A minibinder against a Streptomycetaceae mobilization protein

The starting design is a 69-residue minibinder whose two helices, joined by a short loop, lie against a largely helical surface of a Streptomycetaceae mobilization protein. All structures and outcomes here are computed, with each effect coming from a comparison of predicted interfaces and none from measurement.

Target sequence: MGGEADDRAPRAQQSPSQPAFPDRKPRRRTRNPSQRTHKTTTRLSDTEKTEITAAAKQRAVTVARFLAAAGLAVARGSTTVHTNEQLDAAIDELAALRTAISRVGNNINQIAFVYNAGGQPRPGELDRALTTLTRVLTRVDDAADTLVKKRL

Starting design: MKKKKKDDDDDDDDDDEFFISFLKQIEFLSKALSSIMGSPKISPKEKKHASKVKRRLKSKIRRLEKLLD

The predicted pose of the binder on its target:
């Protein structure tokens, strides 16, 4: 009875969107073992942009990553667009490092503002901010090393 | 009255836009450090520390550009 795929539970409408998660940002950059030293741009009509953007979102990638992957897939006779957990983790780490840099940057900018106003920060304040920035930069190195090692 | 920008170019550069924004934050930090180093009230020891960190920032910018490009 019901050998068809009916009623796969289209009841999503009654559940409030339970995940209070931010929407997943499209993953940036497909990992490419070749050097990625070239940037190519293209122009899209409004219709082309809408369709390509939707296809990229369906695959959880950016438009740029989608276009590169789609072009490679056609060239190879394939249609697979890949993202892997290692690239996702690296992107999340870069986002966290960007946030950390923004925070220490605000602190350093406040210190610069104090000097420009003819004052000076509290003793040790500049040194602590510089030490924090150095720690963040070291984490950037660790993230970059992880990406290189994962590539073999 | 602002002309319609090339929104299509912005979408094409979405990956690059994220990393460019990230690198702009680091460059802004480098500029802030340069402003601090130019203050007559900074001690020589603090200026030397800031200079060392600024050099590290520039080195990291170049490494990230290579990895992201």
């Amino acid at each position: 009875m019901g050998g068809e795929a009916d009623d796969r539970a289209p009841r999503a409408q009654q559940s409030p969107s339970q995940p209070a998660f931010p929407d997943r940002k499209p993953r940036r950059r497909t990992r490419n073992p070749s050097q990625r030293t070239h940037k190519t741009t293209t122009r899209l009509s409004d219709t082309e942009k809408t369709e390509i953007t939707a296809a990229a979102k369906q695959r959880a990638v950016t438009v740029a990553r989608f276009l590169a992957a789609a072009g490679l897939a056609v060239a190879r006779g394939s249609t697979t667009v890949h993202t892997n957990e290692q690239l996702d983790a690296a992107i999340d780490e870069l986002a966290a490092l960007r946030t950390a840099i923004s925070r220490v940057g605000n602190n350093i900018n406040q210190i610069a503002f104090v000097y420009n106003a003819g004052g000076q920060p509290r003793p040790g304040e500049l040194d602590r901010a510089l030490t924090t920035l150095t720690r963040v930069l070291t984490r950037v190195d660790d993230a970059a090393d992880t990406l290189v090692k994962k590539r073999l | 009255m602002k002309k319609k920008k090339k929104d299509d170019d912005d979408d094409d550069d979405d990956d690059d836009e994220f990393f460019i924004s990230f690198l702009k934050q680091i460059e802004f930090l480098s500029k802030a450090l340069s402003s601090i180093m130019g203050s007559p009230k900074i001690s020589p020891k603090e200026k030397k520390h800031a200079s060392k960190v600024k050099r590290r920032l520039k080195s990291k910018i170049r490494r990230l550009e290579k990895l992201l490009d």

The binder's first helix lays Phe18, Phe22, Leu29, Leu33 and Ile36 along the target, reaching from Ala95 to Tyr115 and across to Leu126, Leu130 and Leu133. The binder's loop covers the target's Tyr115. Its second helix brings Val53 and Leu57 to the target's leucines, while its Lys60 and Arg63 pair with the target's Asp141. This design is the initial running best.

The first mutant changes the binder's Lys3 to Arg, in an N-terminal tail that makes no lasting contact. Against the target, it is predicted to perform on par with the running best. Arg3 keeps the charge and is just as unengaged, although the pose moves and the binder's Phe22 reaches the target's Val140.

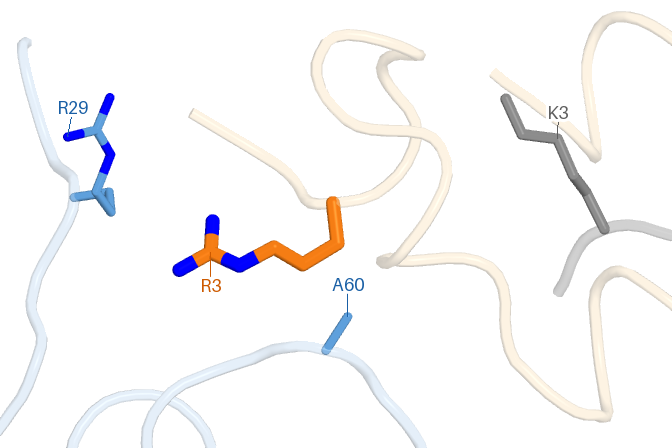
Lys3 to Arg near the target's Arg29 and Ala60, with the old side chain gray, the new one orange and target residues blue. Dashes in these pictures mark polar contacts in a single prediction; the text goes by what most predictions agree on, which may be fewer bonds.

Phe19 to Val replaces a first-helix ring that only grazes the target's Leu94. The swap yields a binder predicted to be equivalent to the running best. Valine makes no regular contact, so the ring probably contributes little in the starting pose.

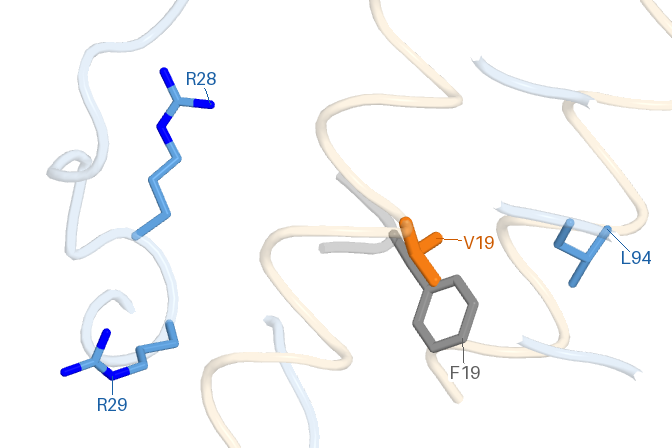
Phe19 to Val, with the target's Arg28, Arg29 and Leu94.

The next mutant combines Asp12 to Thr, His49 to Tyr and Leu68 to Trp. Of these, only His49, on the second helix, meets the target, hydrogen bonding to Asp127 and resting against Leu130. The modelled complex appears as stable as the running best. Tyr49 stays against both residues but hydrogen bonds to the target's Thr131, plausibly an even trade. Thr12 and Trp68 remain off the interface.

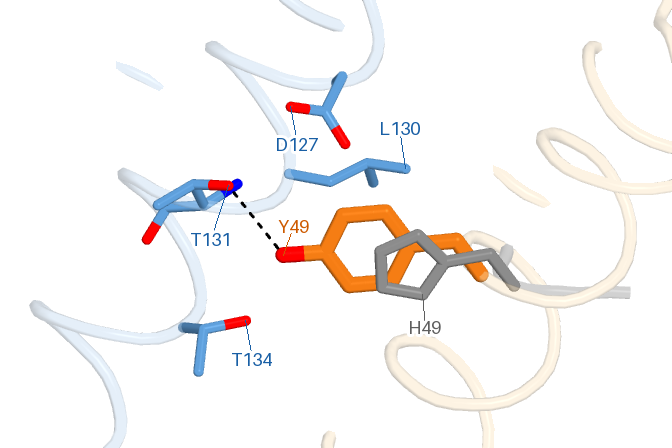
His49 to Tyr, with the target's Asp127, Leu130, Thr131 and Thr134.

Asp12 to Thr, Asp13 to Asn and Asp16 to Ala remove acids from the first helix, none in steady contact with the target. Relative to the running best, predicted binding is unchanged. The replacements find no partners either, which suggests that these charges matter little here.

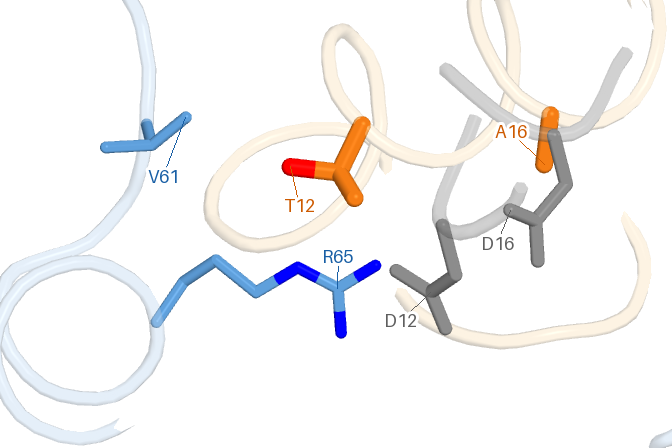
Asp12 to Thr and Asp16 to Ala, with the target's Val61 and Arg65.

Phe18 to Arg, Phe22 to Leu and Leu29 to Ile alter the first helix's binding face. Phe18 touches the target's Ala95 and Arg98; Phe22 its Leu97, Arg98 and Ile101; and Leu29 its Gly105, Ile108 and Leu133. Introduce all three and the model gives no real shift in binding. Arg18 sits against the like-charged Arg98, Leu22 keeps only Ile101, and Ile29 keeps Gly105 and Leu133. The thinner contacts do not explain this tolerance, though positions 22 and 29 do stay hydrophobic.

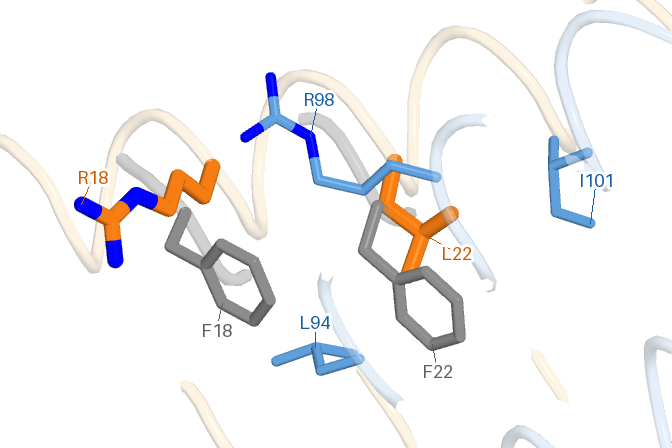
Phe22 to Leu and Phe18 to Arg, with the target's Leu94, Arg98 and Ile101.

Asp12 to His changes a single first-helix residue that has no target partner. The mutant is predicted to perform about as well as the running best. Histidine also stays clear of the target, as threonine does at this position.

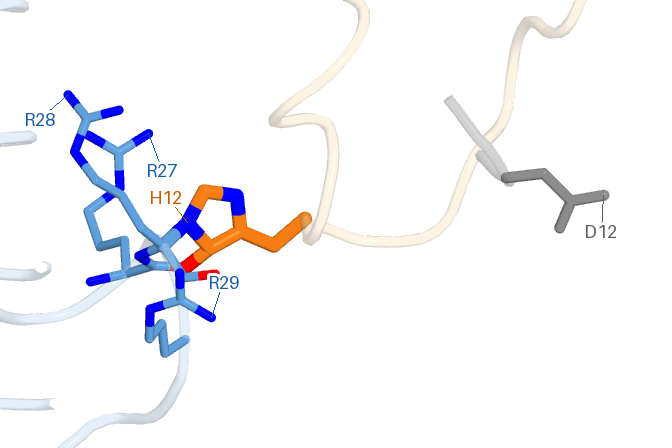
Asp12 to His, with the target's Arg27, Arg28 and Arg29.

Arg56 to Leu replaces a second-helix residue that leans on the target's Leu137. It yields a binder whose expected affinity matches the running best. Leucine keeps that contact and adds the target's Thr134, so it can probably stand in for the hydrocarbon part of arginine.

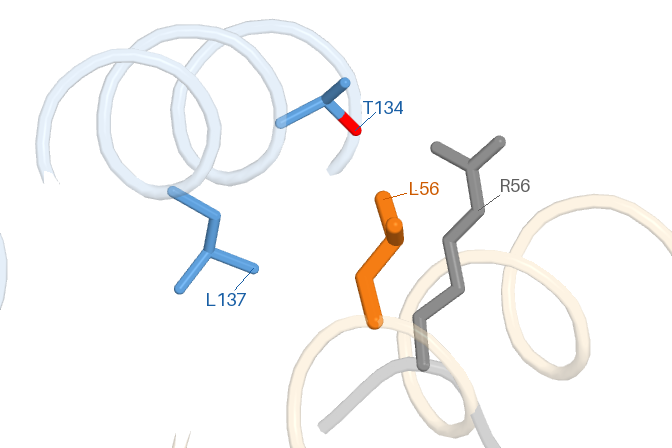
Arg56 to Leu, with the target's Thr134 and Leu137.

Asp8 to Asn, Leu33 to Glu and Glu46 to Met come together. Asp8 is away from the interface, Leu33 lies against the target's Ile108 and Leu130, and Glu46 meets its Leu126. The predicted complex appears far less stable than the running best. The model cannot place this binder reliably, so there are no new contacts to read. A carboxylate at position 33, among hydrophobic side chains and cut off from water, is the likeliest cause, but no mutant isolates it.

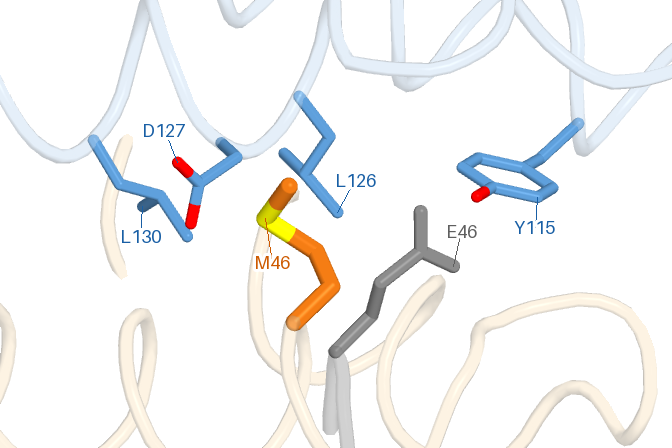
Glu46 to Met laid onto the earlier pose, with the target's Tyr115, Leu126, Asp127 and Leu130.

Val53 to Tyr enlarges a second-helix residue seated against the target's Leu130 and Leu133. Predicted binding deteriorates sharply relative to the running best. Tyrosine keeps Leu130 but exchanges Leu133 for Thr134. As the pose moves, the binder's Leu29 also leaves the target's Leu133, and its Ile42 leaves Leu126. The ring is probably too bulky for this spot, and new contacts elsewhere do not compensate.

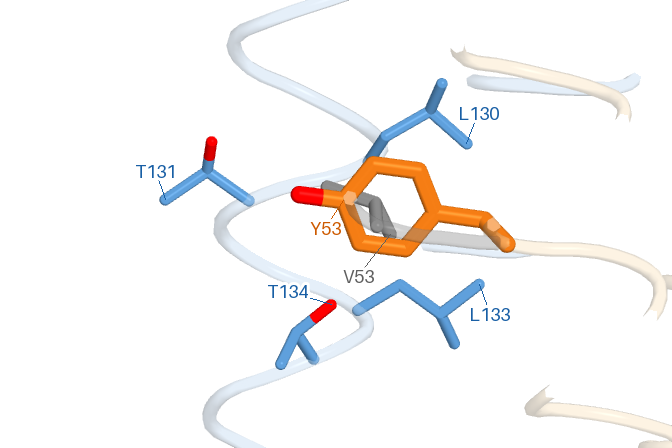
Val53 to Tyr, with the target's Leu130, Thr131, Leu133 and Thr134.

Asp8 to Glu, Leu68 to Tyr and Asp69 to Gln change residues near the binder's ends, none engaged with the target. The computed result is no appreciable shift in binding. The new residues are equally unengaged, while the binder's Phe22 gains the target's Val140 and its Leu33 loses Leu130.

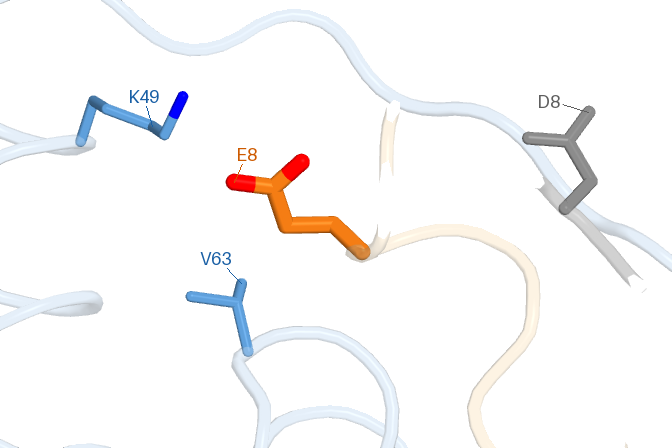
Asp8 to Glu, with the target's Lys49 and Val63.

Asp11 to Ile and Asp16 to Arg in the first helix join Leu64 to Ile in the second. None of the old residues holds a contact with the target. The mutant is predicted to perform better than the running best and takes its place. The new side chains make no steady contact either, but the binder resettles. Its Phe18 reaches the target's Leu97, Phe19 reaches Ala144 and Ser21 meets the target's Phe21, while the binder's Phe22 leaves Leu97 and Arg98, and Leu33 leaves Ile108. The gain seems indirect and cannot be assigned to any one swap.

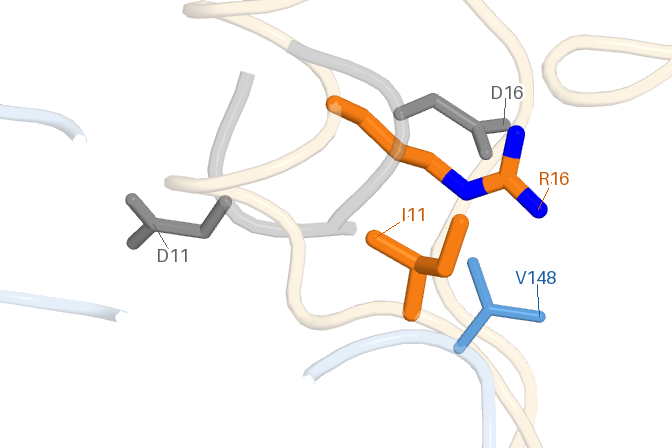
Asp11 to Ile and Asp16 to Arg, with the target's Val148.

On this new background come Asp14 to Ser, Leu29 to Lys and Lys54 to Tyr. Asp14 forms a salt bridge with the target's Arg28 and hydrogen bonds through backbone to Arg27. Leu29 touches the target's Gly105, Ile108 and Leu133, and Lys54 touches nothing steadily. The swaps yield a much looser predicted binder than the running best. Ser14 merely brushes the target's Arg29, Tyr54 is unengaged, and Lys29 lies by Ile101 and Gly105, away from Ile108 and Leu133. A charge in this hydrophobic site is probably costly, though the lost salt bridge may share the blame.

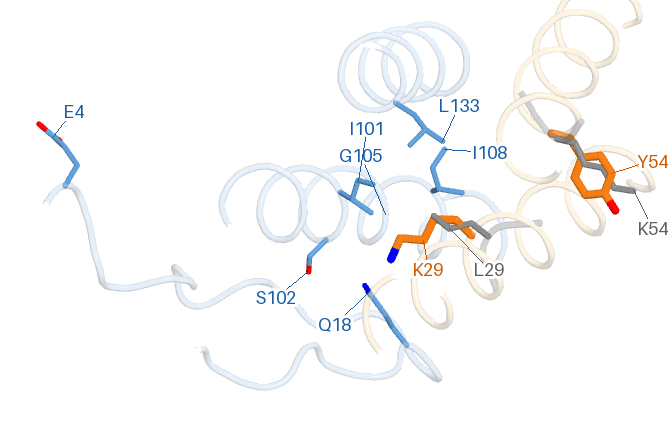
Leu29 to Lys and Lys54 to Tyr, with target residues including Ile101, Gly105, Ile108 and Leu133.

Glu46 to Asp shortens a second-helix acid that touches the target's Leu126 and lies near the like-charged Asp127. The modelled complex appears about as stable as the running best. Aspartate keeps Leu126 and no longer crowds Asp127, which suggests that the repulsion is minor.

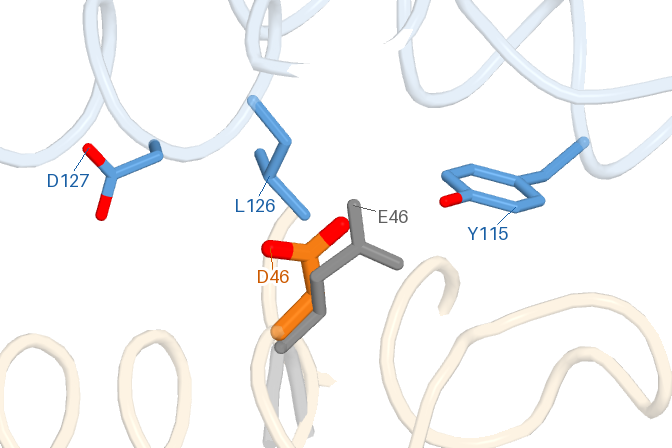
Glu46 to Asp, with the target's Tyr115, Leu126 and Asp127.

Ser39 to Tyr puts a ring in the binder's loop, where serine rests against the target's Tyr115. Relative to the running best, predicted binding deteriorates. The new ring still touches Tyr115, but the binder's Ile42 loses that contact and its Ser35 loses a hydrogen bond to the target's Asn116. The extra bulk probably disturbs the loop's close fit.

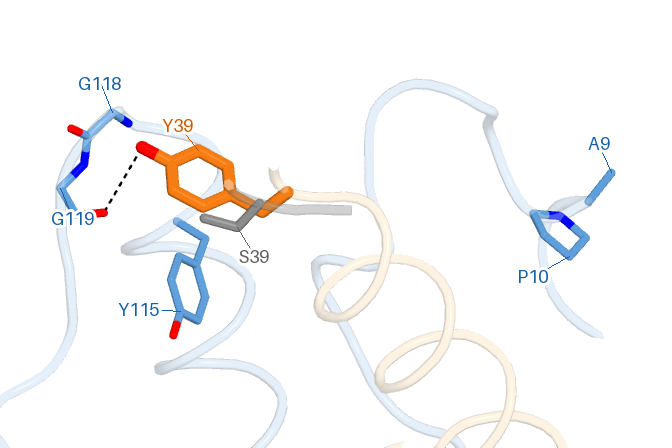
Ser39 to Tyr, with target residues including Tyr115, Gly118 and Gly119.

Asp15 to Ile replaces a first-helix acid that now forms a salt bridge with the target's Arg27 and touches its Leu94. Introduce it and the prediction is an improvement in binding, making this mutant the running best. In a shifted pose, isoleucine rests against the target's Leu147, and the binder's Arg63 loses its salt bridge to Asp145. Extending the hydrophobic face seems to be worth more than these ion pairs, which water can compete for.

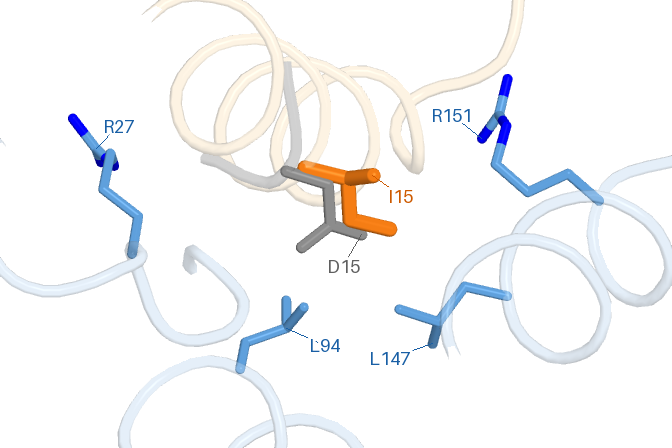
Asp15 to Ile, with the target's Arg27, Leu94, Leu147 and Arg151.

Phe22 to Ile, Leu29 to His and Lys60 to His follow. The binder's Phe22 now touches the target's Phe21, Ile101, Leu137 and Val140. Leu29 still meets Gly105, Ile108 and Leu133, and Lys60 pairs with Asp141. The mutant is predicted to perform worse than the running best. Ile22 keeps only Ile101 and Val140, and His60 touches Leu137 and Asp141 without a salt bridge. His29, like lysine there, leaves Ile108 and Leu133. That recurrence suggests position 29 suits polar groups poorly, although any of the swaps could contribute.

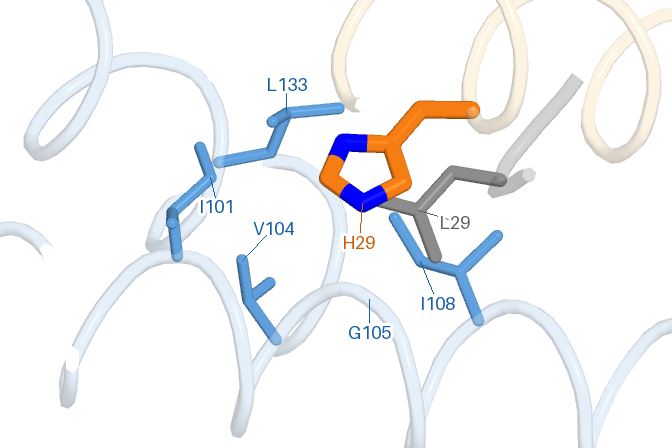
Leu29 to His, with the target's Ile101, Val104, Gly105, Ile108 and Leu133.

Gln25 to Asp, Ala32 to Lys and His49 to Arg span both helices. Gln25 hydrogen bonds to the backbone of the target's Pro19 and touches its Phe21, Ala32 skims Ile108 and Ala112, and His49 meets Asp127 and Leu130. The swaps yield a binder predicted to be equivalent to the running best. Asp25 loses the backbone bond, Lys32 hydrogen bonds to the target's Asn109, and Arg49 forms a salt bridge with Asp127 and a hydrogen bond to Thr131. Gains and losses may cancel.

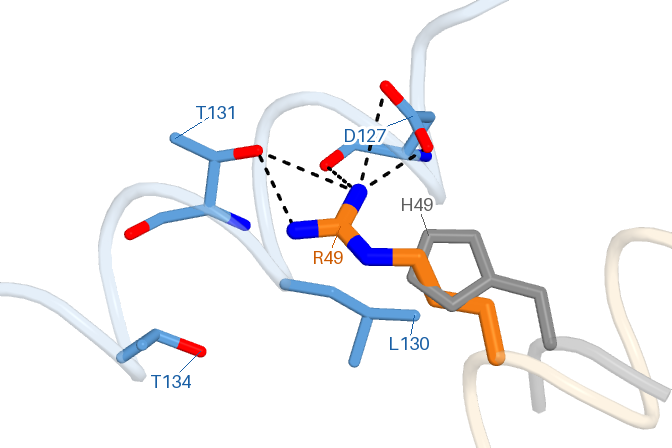
His49 to Arg, with the target's Asp127, Leu130, Thr131 and Thr134.

The best design overall carries Asp11 to Ile, Asp15 to Ile, Asp16 to Arg and Leu64 to Ile. It is predicted to bind better than the start, and its interface is modelled with confidence.

Final design: MKKKKKDDDDIDDDIREFFISFLKQIEFLSKALSSIMGSPKISPKEKKHASKVKRRLKSKIRRIEKLLD

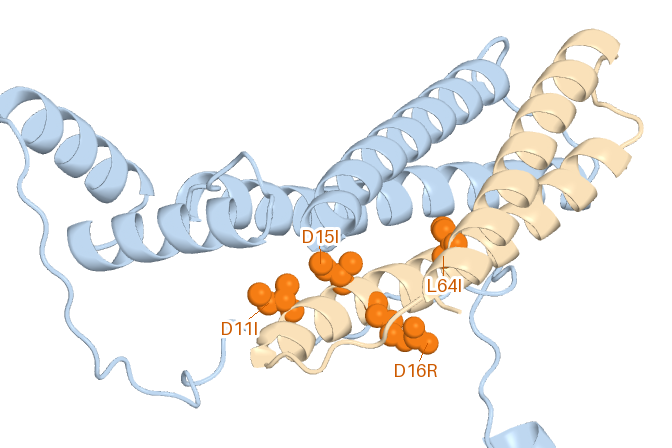
The whole final complex, with the target pale blue, the binder pale orange and the side chains that differ from the start as orange spheres.

For this target, the predictions favor a continuous hydrophobic face built from closely fitting side chains. At its center, the binder's positions 29, 33, 53 and 57 are best kept aliphatic against the target's Ile108, Leu130, Leu133 and Leu137, with a compact residue such as valine at 53. The binder's Ile36, Ile42 and a small residue at 39 fit around the target's Tyr115. At the other end, the predictions favor isoleucine at binder position 15, against the target's Leu147, with Phe18, Phe19 and Phe22 completing the face in the final model.

The edges allow more choice. Binder position 49 accepts histidine, tyrosine or arginine near the target's Asp127, and Arg56 and Lys60 supply positive charge beside its Asp141, though extra polar bonds bring no clear predicted gain. The swaps to avoid are bulky rings at 39 and 53, each unfavorable on its own, and probably charged or polar residues at 29 and 33, where the evidence comes only from combined swaps.